# Designing a nanobody against a Rugamonas Cache domain protein

Our target was a Single Cache domain 2-containing protein from Rugamonas, or possibly one domain of it. The site combined an exposed loop and a neighboring piece of helix with strands carrying two tryptophans, a proline and a histidine. It therefore offered both nonpolar surface and backbone groups for hydrogen bonding.

The target sequence: MATGRRSALRRLMLAAAALAPALPLSAAPATTADNGTAERTLALVRRAVAHLQQVGPQRAFADFSDPRGAFVDGTLYIAVNDAVSGVNLAHGLTPKVVGNSLLELQDSDGVFVIKKLIAVGNSPNHRGWIEYKWPHPLSHQWQRKRAYTERVGGVLVTSGYFP

The starting nanobody: QVQLAESGGGLVQPGGSLRLSCSASGGTKRIAQLGWYRQAPGKQRELVASIMLLMSGVTNYADSVKGRFTISRDNVEKRVYLEMNNLKPEDTAVYYCNALSNGKNYWGQGTQVTVSS

The predicted pose of the binder on its target:
Amino acid sequence: MATGRRSALRRLMLAAAALAPALPLSAAPATTADNGTAERTLALVRRAVAHLQQVGPQRAFADFSDPRGAFVDGTLYIAVNDAVSGVNLAHGLTPKVVGNSLLELQDSDGVFVIKKLIAVGNSPNHRGWIEYKWPHPLSHQWQRKRAYTERVGGVLVTSGYFP
Amino acid sequence: QVQLAESGGGLVQPGGSLRLSCSASGGTKRIAQLGWYRQAPGKQRELVASIMLLMSGVTNYADSVKGRFTISRDNVEKRVYLEMNNLKPEDTAVYYCNALSNGKNYWGQGTQVTVSS
């Protein structure tokens, strides 16, 4: 994991000491810092559910699937899955997954992630938290993820963070 | 629907190497994951290695093969490979290429790998 550091200043003998850029090393904001929180995850799912109910599935799913849109927040994004088939209907990080079912996908511990989401969506409260392993968007390593899912009609609206 | 064809199996001595290849044809646009499973006589089919194509390219390996096997893919030719090094007798099995596409698993016919002195 490399952060860009300004490392070599070998021209000090050209500048008077009063002109030396004694800049504090203000690293550019690192893109690695925002793994999310439970509170932000829940808030994002609730906002996505409200949006879906307000504008309908066609517009909402397009908005959720925009990687630069209002429903992506650091590593937090919205995924929507059919609550029966598991087919992805929207995905804020990887829109190319839309139209695919990952029902039989196992995480690095053998957990069927989408089946687990469906089970929570079909529970009496139609919502809740689950844990599984998922590739982190920056490190590309399987890491523990906590996801919140809520069923709305026939779909599951999900986001998650990396604790 | 996806059709898979494996090649590269054979007989090898312990410590040897093999490279398996799998070509995918048919509706391959929607392949979310490619992988290799194996089945030894009298045992259940088990995951060996997989690569998640649509969601970051991350790989997953069975503990028994970590550090010895490497899965890779050729995006242009729709192939997946399994490089198997330091082979052991317990790696003897039929190896199957697998694709997860649109909620379904597709399987090749299998290729035999035999590790024996």

Every structure and binding effect described here was computed, and none was measured. Residues are numbered sequentially along each chain, not by an antibody scheme.

At the start, the binder's CDR2 loop laid M52, L54, M55 and V58 across a patch that included target V97, L105, W134, P135 and W142. In CDR3, binder L100 rested on the target loop, while binder G103 made a backbone hydrogen bond to target S101. A script chose the substitutions, making each on the best design so far.

Mutant 1. We begin in CDR1 with R30->M, which was, in summary, a predicted improvement. The arginine had only grazed target G99 and N100, whereas methionine settled against V97 and N100. A flexible, uncharged side chain plausibly suited the valine better, particularly with the positive target K96 nearby. The pose also shifted, with binder M52 gaining target W134 and binder L100 losing target L102, so the benefit may not have been purely local. M30 was carried forward.

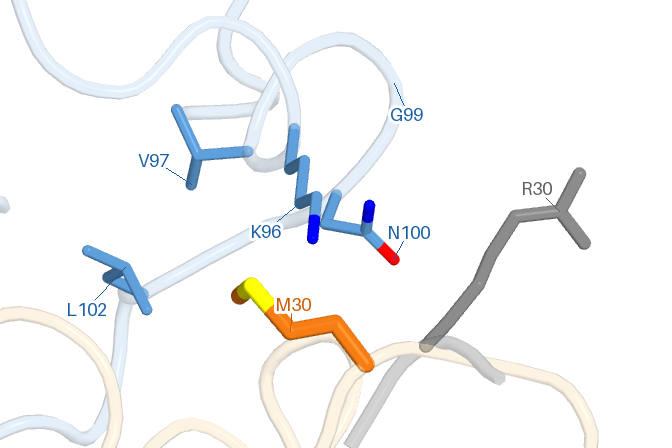
R30->M beside target K96, V97, G99, N100 and L102, with the old side chain in gray, the new one in orange and target residues in blue. These views use one predicted model apiece and draw its polar contacts as dashes; some don't hold up in repeat predictions, and the text doesn't count them.

Mutant 2. Relative to the best design so far, M55->I in CDR2 was predicted to favor complex formation. In the shifted pose, methionine lay against target P135, while isoleucine engaged both P135 and W134. Isoleucine branches close to the backbone and has fewer conformations available, which may have let it present a firmer nonpolar surface to those rings. I55 was kept alongside M30.

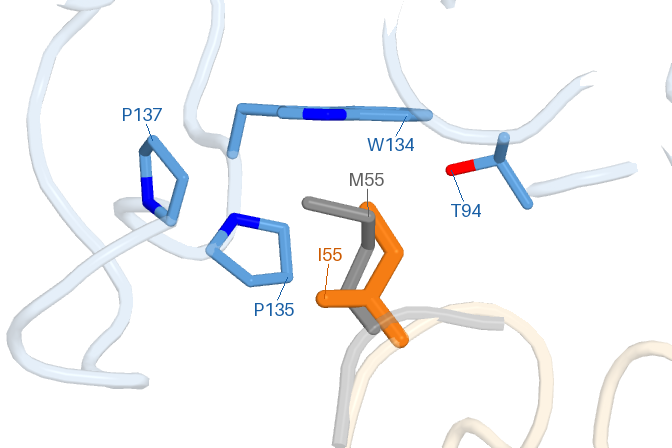
M55->I with target T94, W134, P135 and P137.

Mutant 3. Our model suggested that S56->R, also in CDR2, left recognition of the target about the same. Serine only brushed target H140, and arginine, for all its length, did no more. Over in CDR3, the backbones of binder G103 and N105 gained hydrogen bonds to target E104, but these brought no evident advantage. Serine stayed.

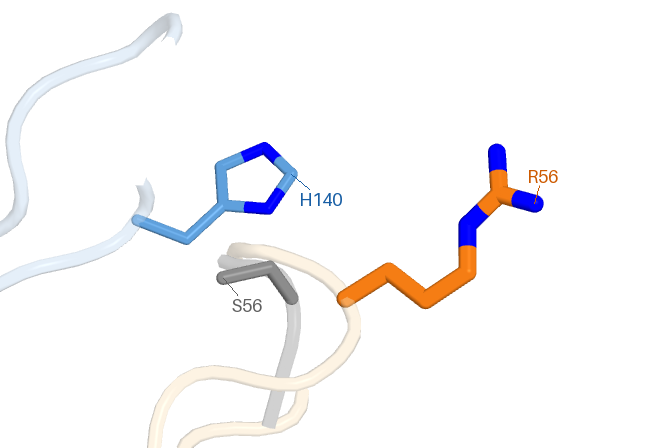
S56->R next to target H140.

Mutant 4. For S56->G, the computed verdict was a setback. Removing the side chain ended the light touch on target H140, although binder N60, in the framework, picked up target W142. So small a loss hardly explains the result. One possibility is that glycine loosened CDR2 while also taking a polar group away from the histidine. The substitution was dropped.

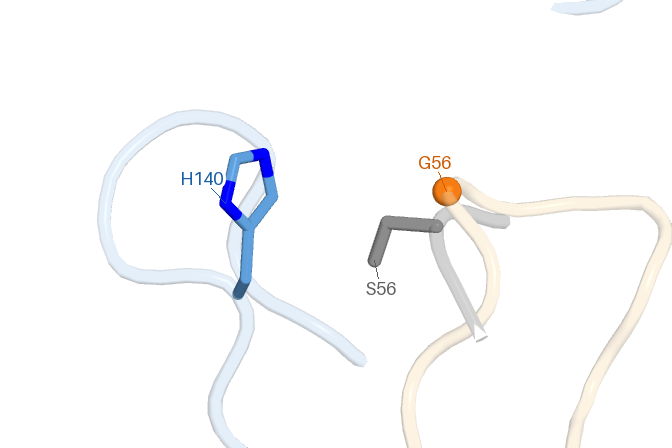
S56->G next to target H140.

Mutant 5. Compared with the best design so far, V58->L in CDR2 was predicted to strongly disfavor the complex. Valine sat on target P135 and W142, and leucine extended that footprint to H140 and Q141. Binder L54, S56 and N60 gained contacts too, but binder I55 lost its hold on target P135. The longer side chain may have displaced its neighbors from a close fit, a reminder that touching more of a target need not mean fitting it better. Valine was retained.

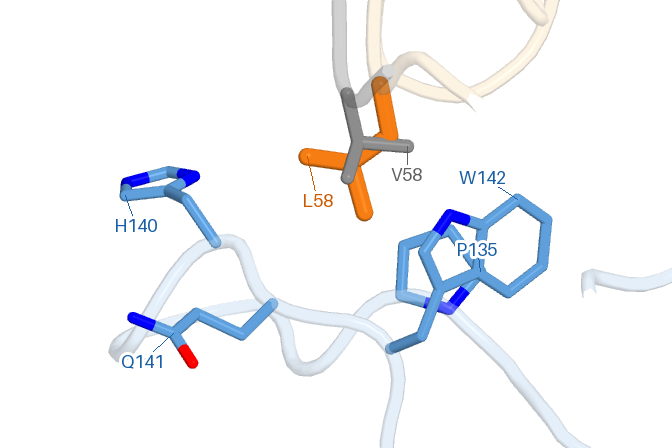
V58->L among target P135, H140, Q141 and W142.

Mutant 6. The model indicated that L100->F in CDR3 greatly hindered recognition. Leucine had rested against target E104 and L105. With phenylalanine, the binder could not be placed reliably, so there were no new contacts to interpret. A broad, rigid ring may simply have been the wrong shape for the space beside this loop. Leucine remained.

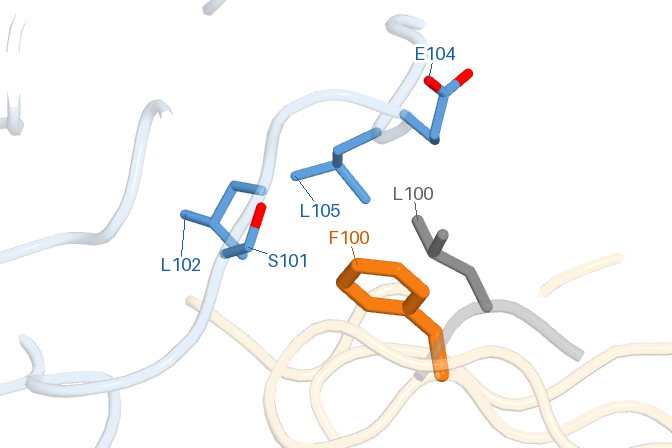
L100->F with target S101, L102, E104 and L105.

Mutant 7. Back in CDR2, I55->L amounted to a predicted setback. Both isomers contacted target W134 and P135, but with leucine, binder M52 lost target P135 while binder N60 gained target W142. Isoleucine had now outperformed both methionine and leucine, suggesting that branching near the backbone mattered beyond hydrophobicity alone. It stayed in the design.

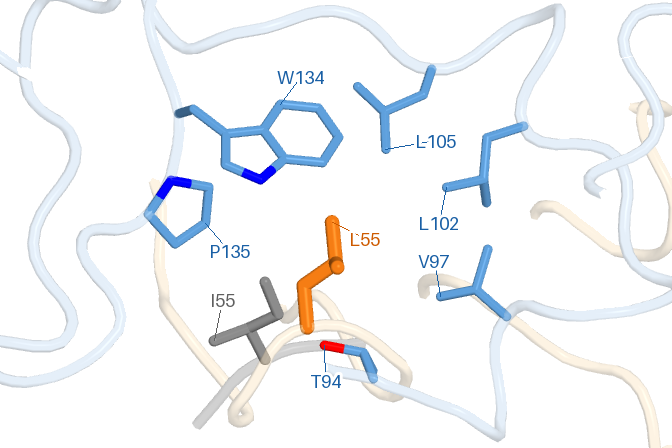
I55->L with target residues including V97, L105, W134 and P135.

Mutant 8. Against the best design so far, G103->L in CDR3 was computed to make complex formation far less favorable. Glycine had bonded backbone to backbone with target S101, and the leucine mutant yielded no trustworthy arrangement of the complex. Such a bond draws two chains close together, and there was probably little room for a bulky side chain. Glycine was kept.

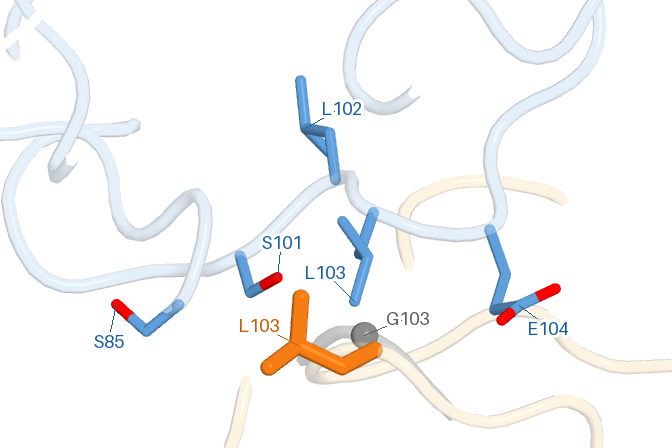
G103->L laid onto the earlier design's pose, with target S85 and S101 through E104.

Mutant 9. Our model suggested that V58->M severely impaired recognition. Like leucine at this CDR2 position, methionine kept target P135 and W142 and added H140 and Q141, while binder L54 gained target N100. Even a flexible chain thus fared badly here, pointing to a preference for valine's short, branched shape. The mutant was set aside.

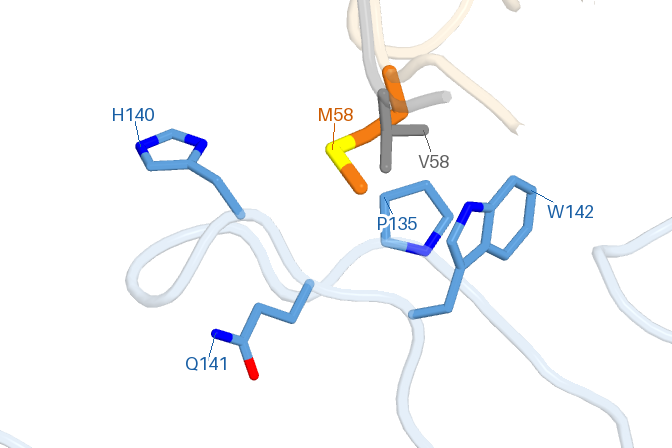
V58->M among target P135, H140, Q141 and W142.

Mutant 10. The prediction for L54->Y in CDR2 was a step backward. Leucine had only skimmed target T94, L102 and W134, and tyrosine pressed against those same residues. The fuller contact does not account for the poorer outcome, although crowding or partial burial of the hydroxyl could have carried a cost. Leucine was retained.

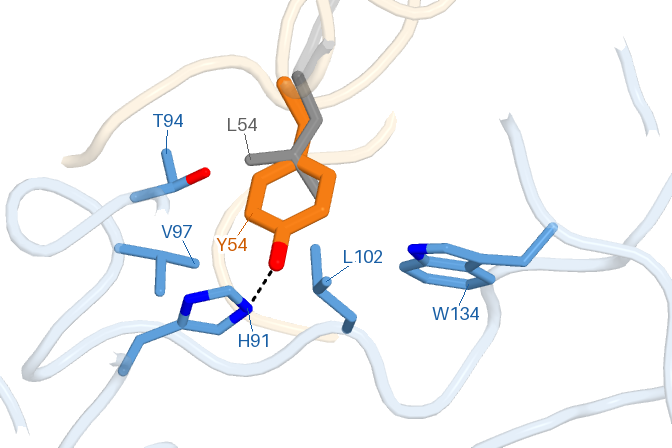
L54->Y with target H91, T94, V97, L102 and W134.

Mutant 11. Relative to the best design so far, L100->Y in CDR3 was predicted to weigh heavily against complex formation. Tyrosine preserved leucine's contacts with target E104 and L105, added L102, and hydrogen bonded to the target backbone at S101, L103 and E104. Those interactions look attractive, yet both aromatic replacements had now fared far worse than leucine. Accommodating a ring probably cost more than the hydrogen bonds returned, and the substitution was discarded.

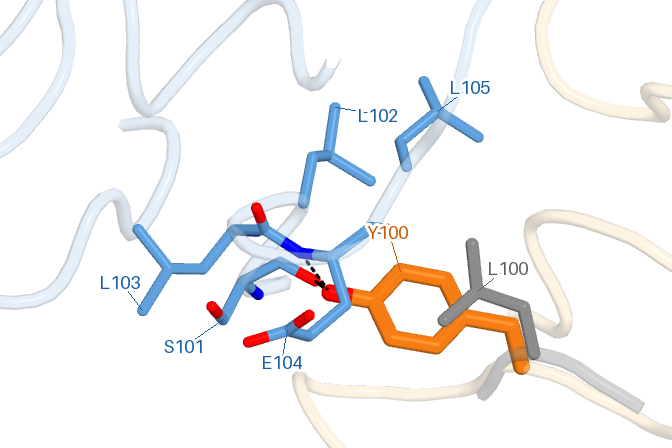
L100->Y along the target loop from S101 to L105.

Mutant 12. According to the model, G103->Y sharply hindered recognition. Where glycine had supported the backbone bond to target S101, tyrosine left the binder without a dependable placement. An aliphatic and an aromatic side chain had now behaved alike, consistent with tight space or with a CDR3 conformation that needed glycine's backbone freedom. Glycine again stayed.

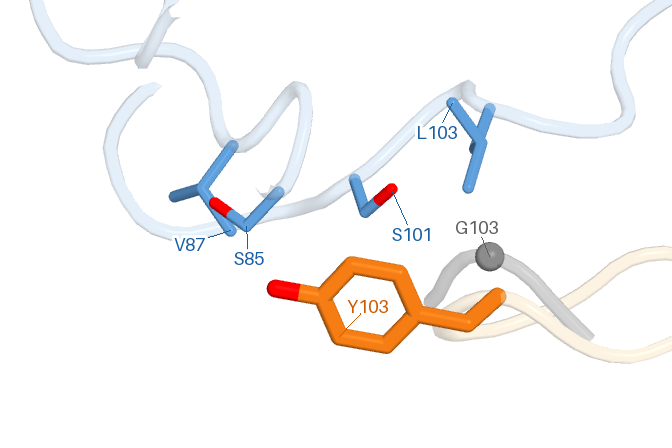
G103->Y laid onto the earlier design's pose, with target S85, V87, S101 and L103.

Mutant 13. In CDR1, A32->I came out as a computed improvement. Alanine had scarcely reached target L102, whereas isoleucine nestled against both L102 and N100. Hydrogen bonds also appeared from the backbone of binder M30 to target N100, and from that of binder L54 to target T94. The larger nonpolar side chain seemingly filled unused space and helped seat both CDR1 and CDR2. I32 joined M30 and I55.

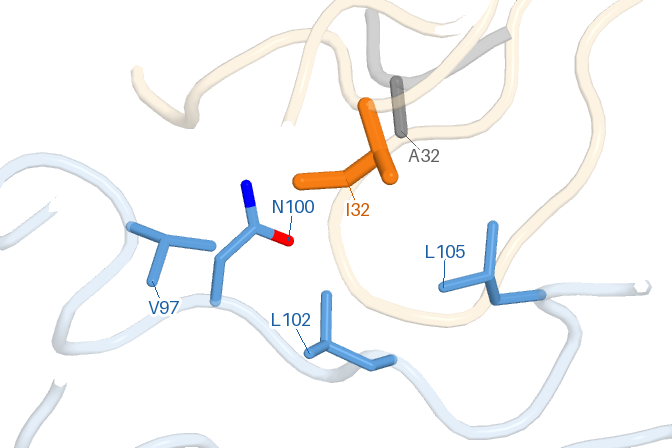
A32->I with target V97, N100, L102 and L105.

Mutant 14. Set against this new best design so far, S56->L was predicted to disfavor the complex. By now, serine lay against target H140 and hydrogen bonded to it. Leucine touched target P137 and H140 but could not supply that bond, and binder M30 lost its contacts with target K96 and V97 and its backbone bond to N100. Since arginine had been tolerated and glycine had not, this CDR2 position seemed to prefer a polar side chain. Serine was kept.

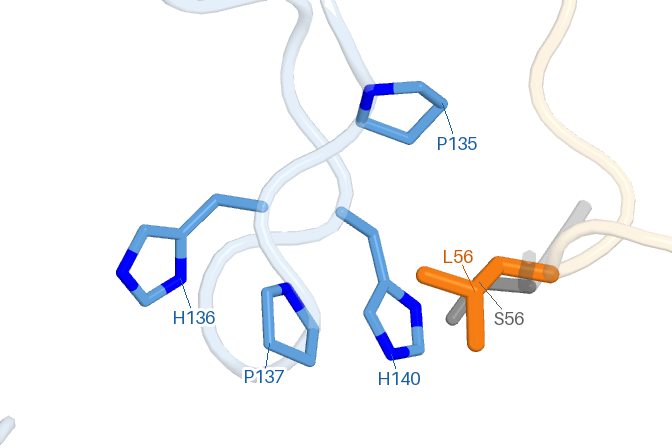
S56->L with target P135, H136, P137 and H140.

Mutant 15. Our model suggested that I31->F in CDR1 enhanced recognition. Neither side chain made a lasting contact with the target. Elsewhere, however, binder Q33 gained a hydrogen bond to the backbone of target Q106, and binder N60 gained one to the backbone of target S108. The effect was presumably indirect, perhaps through the ring adjusting how CDR1 sat against the rest of the nanobody. F31 was carried forward.

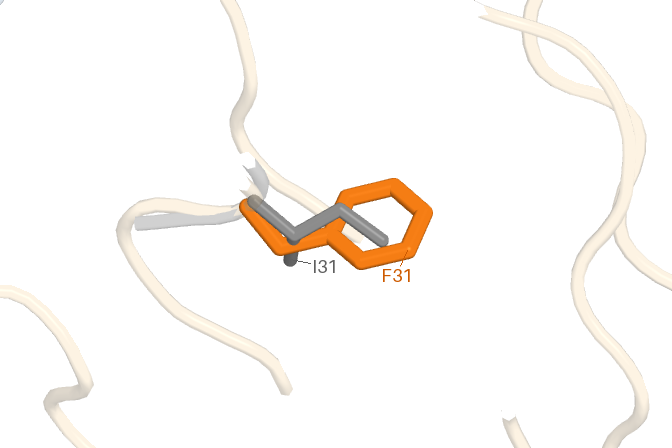
I31->F, with no target residue close enough to be drawn.

Mutant 16. The summary for T59->L in CDR2 was a predicted setback. Both residues hydrogen bonded to target W142 through their backbone, and binder I55 even gained target P137, so the contacts leave the result unexplained. Threonine favors extended backbone conformations and may have supported this segment better. It was retained.

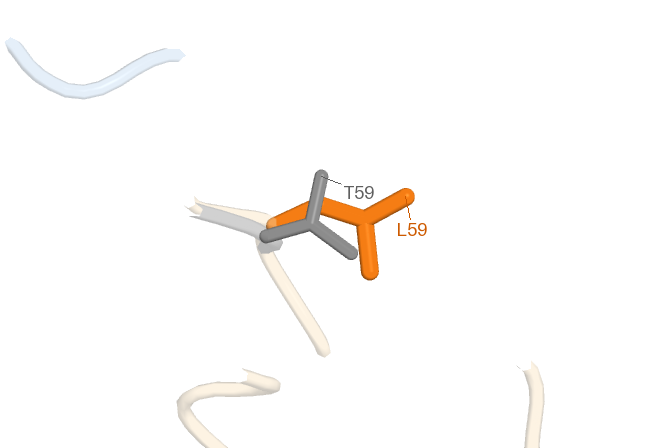
T59->L, with no target residue near enough to appear.

The best design overall carried R30->M/I31->F/A32->I/M55->I. It was predicted to be far better than the starting nanobody, and its interface was modelled with confidence.

The final sequence: QVQLAESGGGLVQPGGSLRLSCSASGGTKMFIQLGWYRQAPGKQRELVASIMLLISGVTNYADSVKGRFTISRDNVEKRVYLEMNNLKPEDTAVYYCNALSNGKNYWGQGTQVTVSS

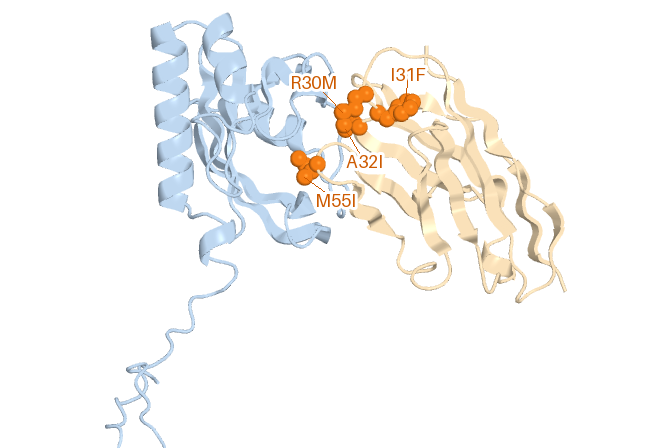
The whole final complex, with the target in pale blue, the binder in pale orange and side chains that differ from the start as orange spheres.

So what did this target want from a binder? Along the target stretch from T94 to L105, the predictions favored nonpolar CDR1 side chains with enough reach: binder M30 against T94, K96 and V97, and binder I32 against N100, L102 and L105. Between them, binder F31 appeared to help indirectly. On the ring-rich patch of target W134, P135 and W142, binder M52 and L54 supplied nonpolar contact, and the compact, branched I55 and V58 were preferred to leucine or methionine. In CDR3, the predictions favored leucine at binder position 100, against target E104 and L105, and glycine at 103, beside target S101.

Around this core, binder K29, Q33, N60 and N102 hydrogen bonded to the target backbone, though none of them was varied. The predictions also favored a polar residue at binder position 56, near target H140, and threonine over leucine at 59. They argued against tyrosine at binder position 54, and most strongly against longer side chains at 58, aromatic rings at 100 and bulk at 103, even where the larger residue touched more of the target.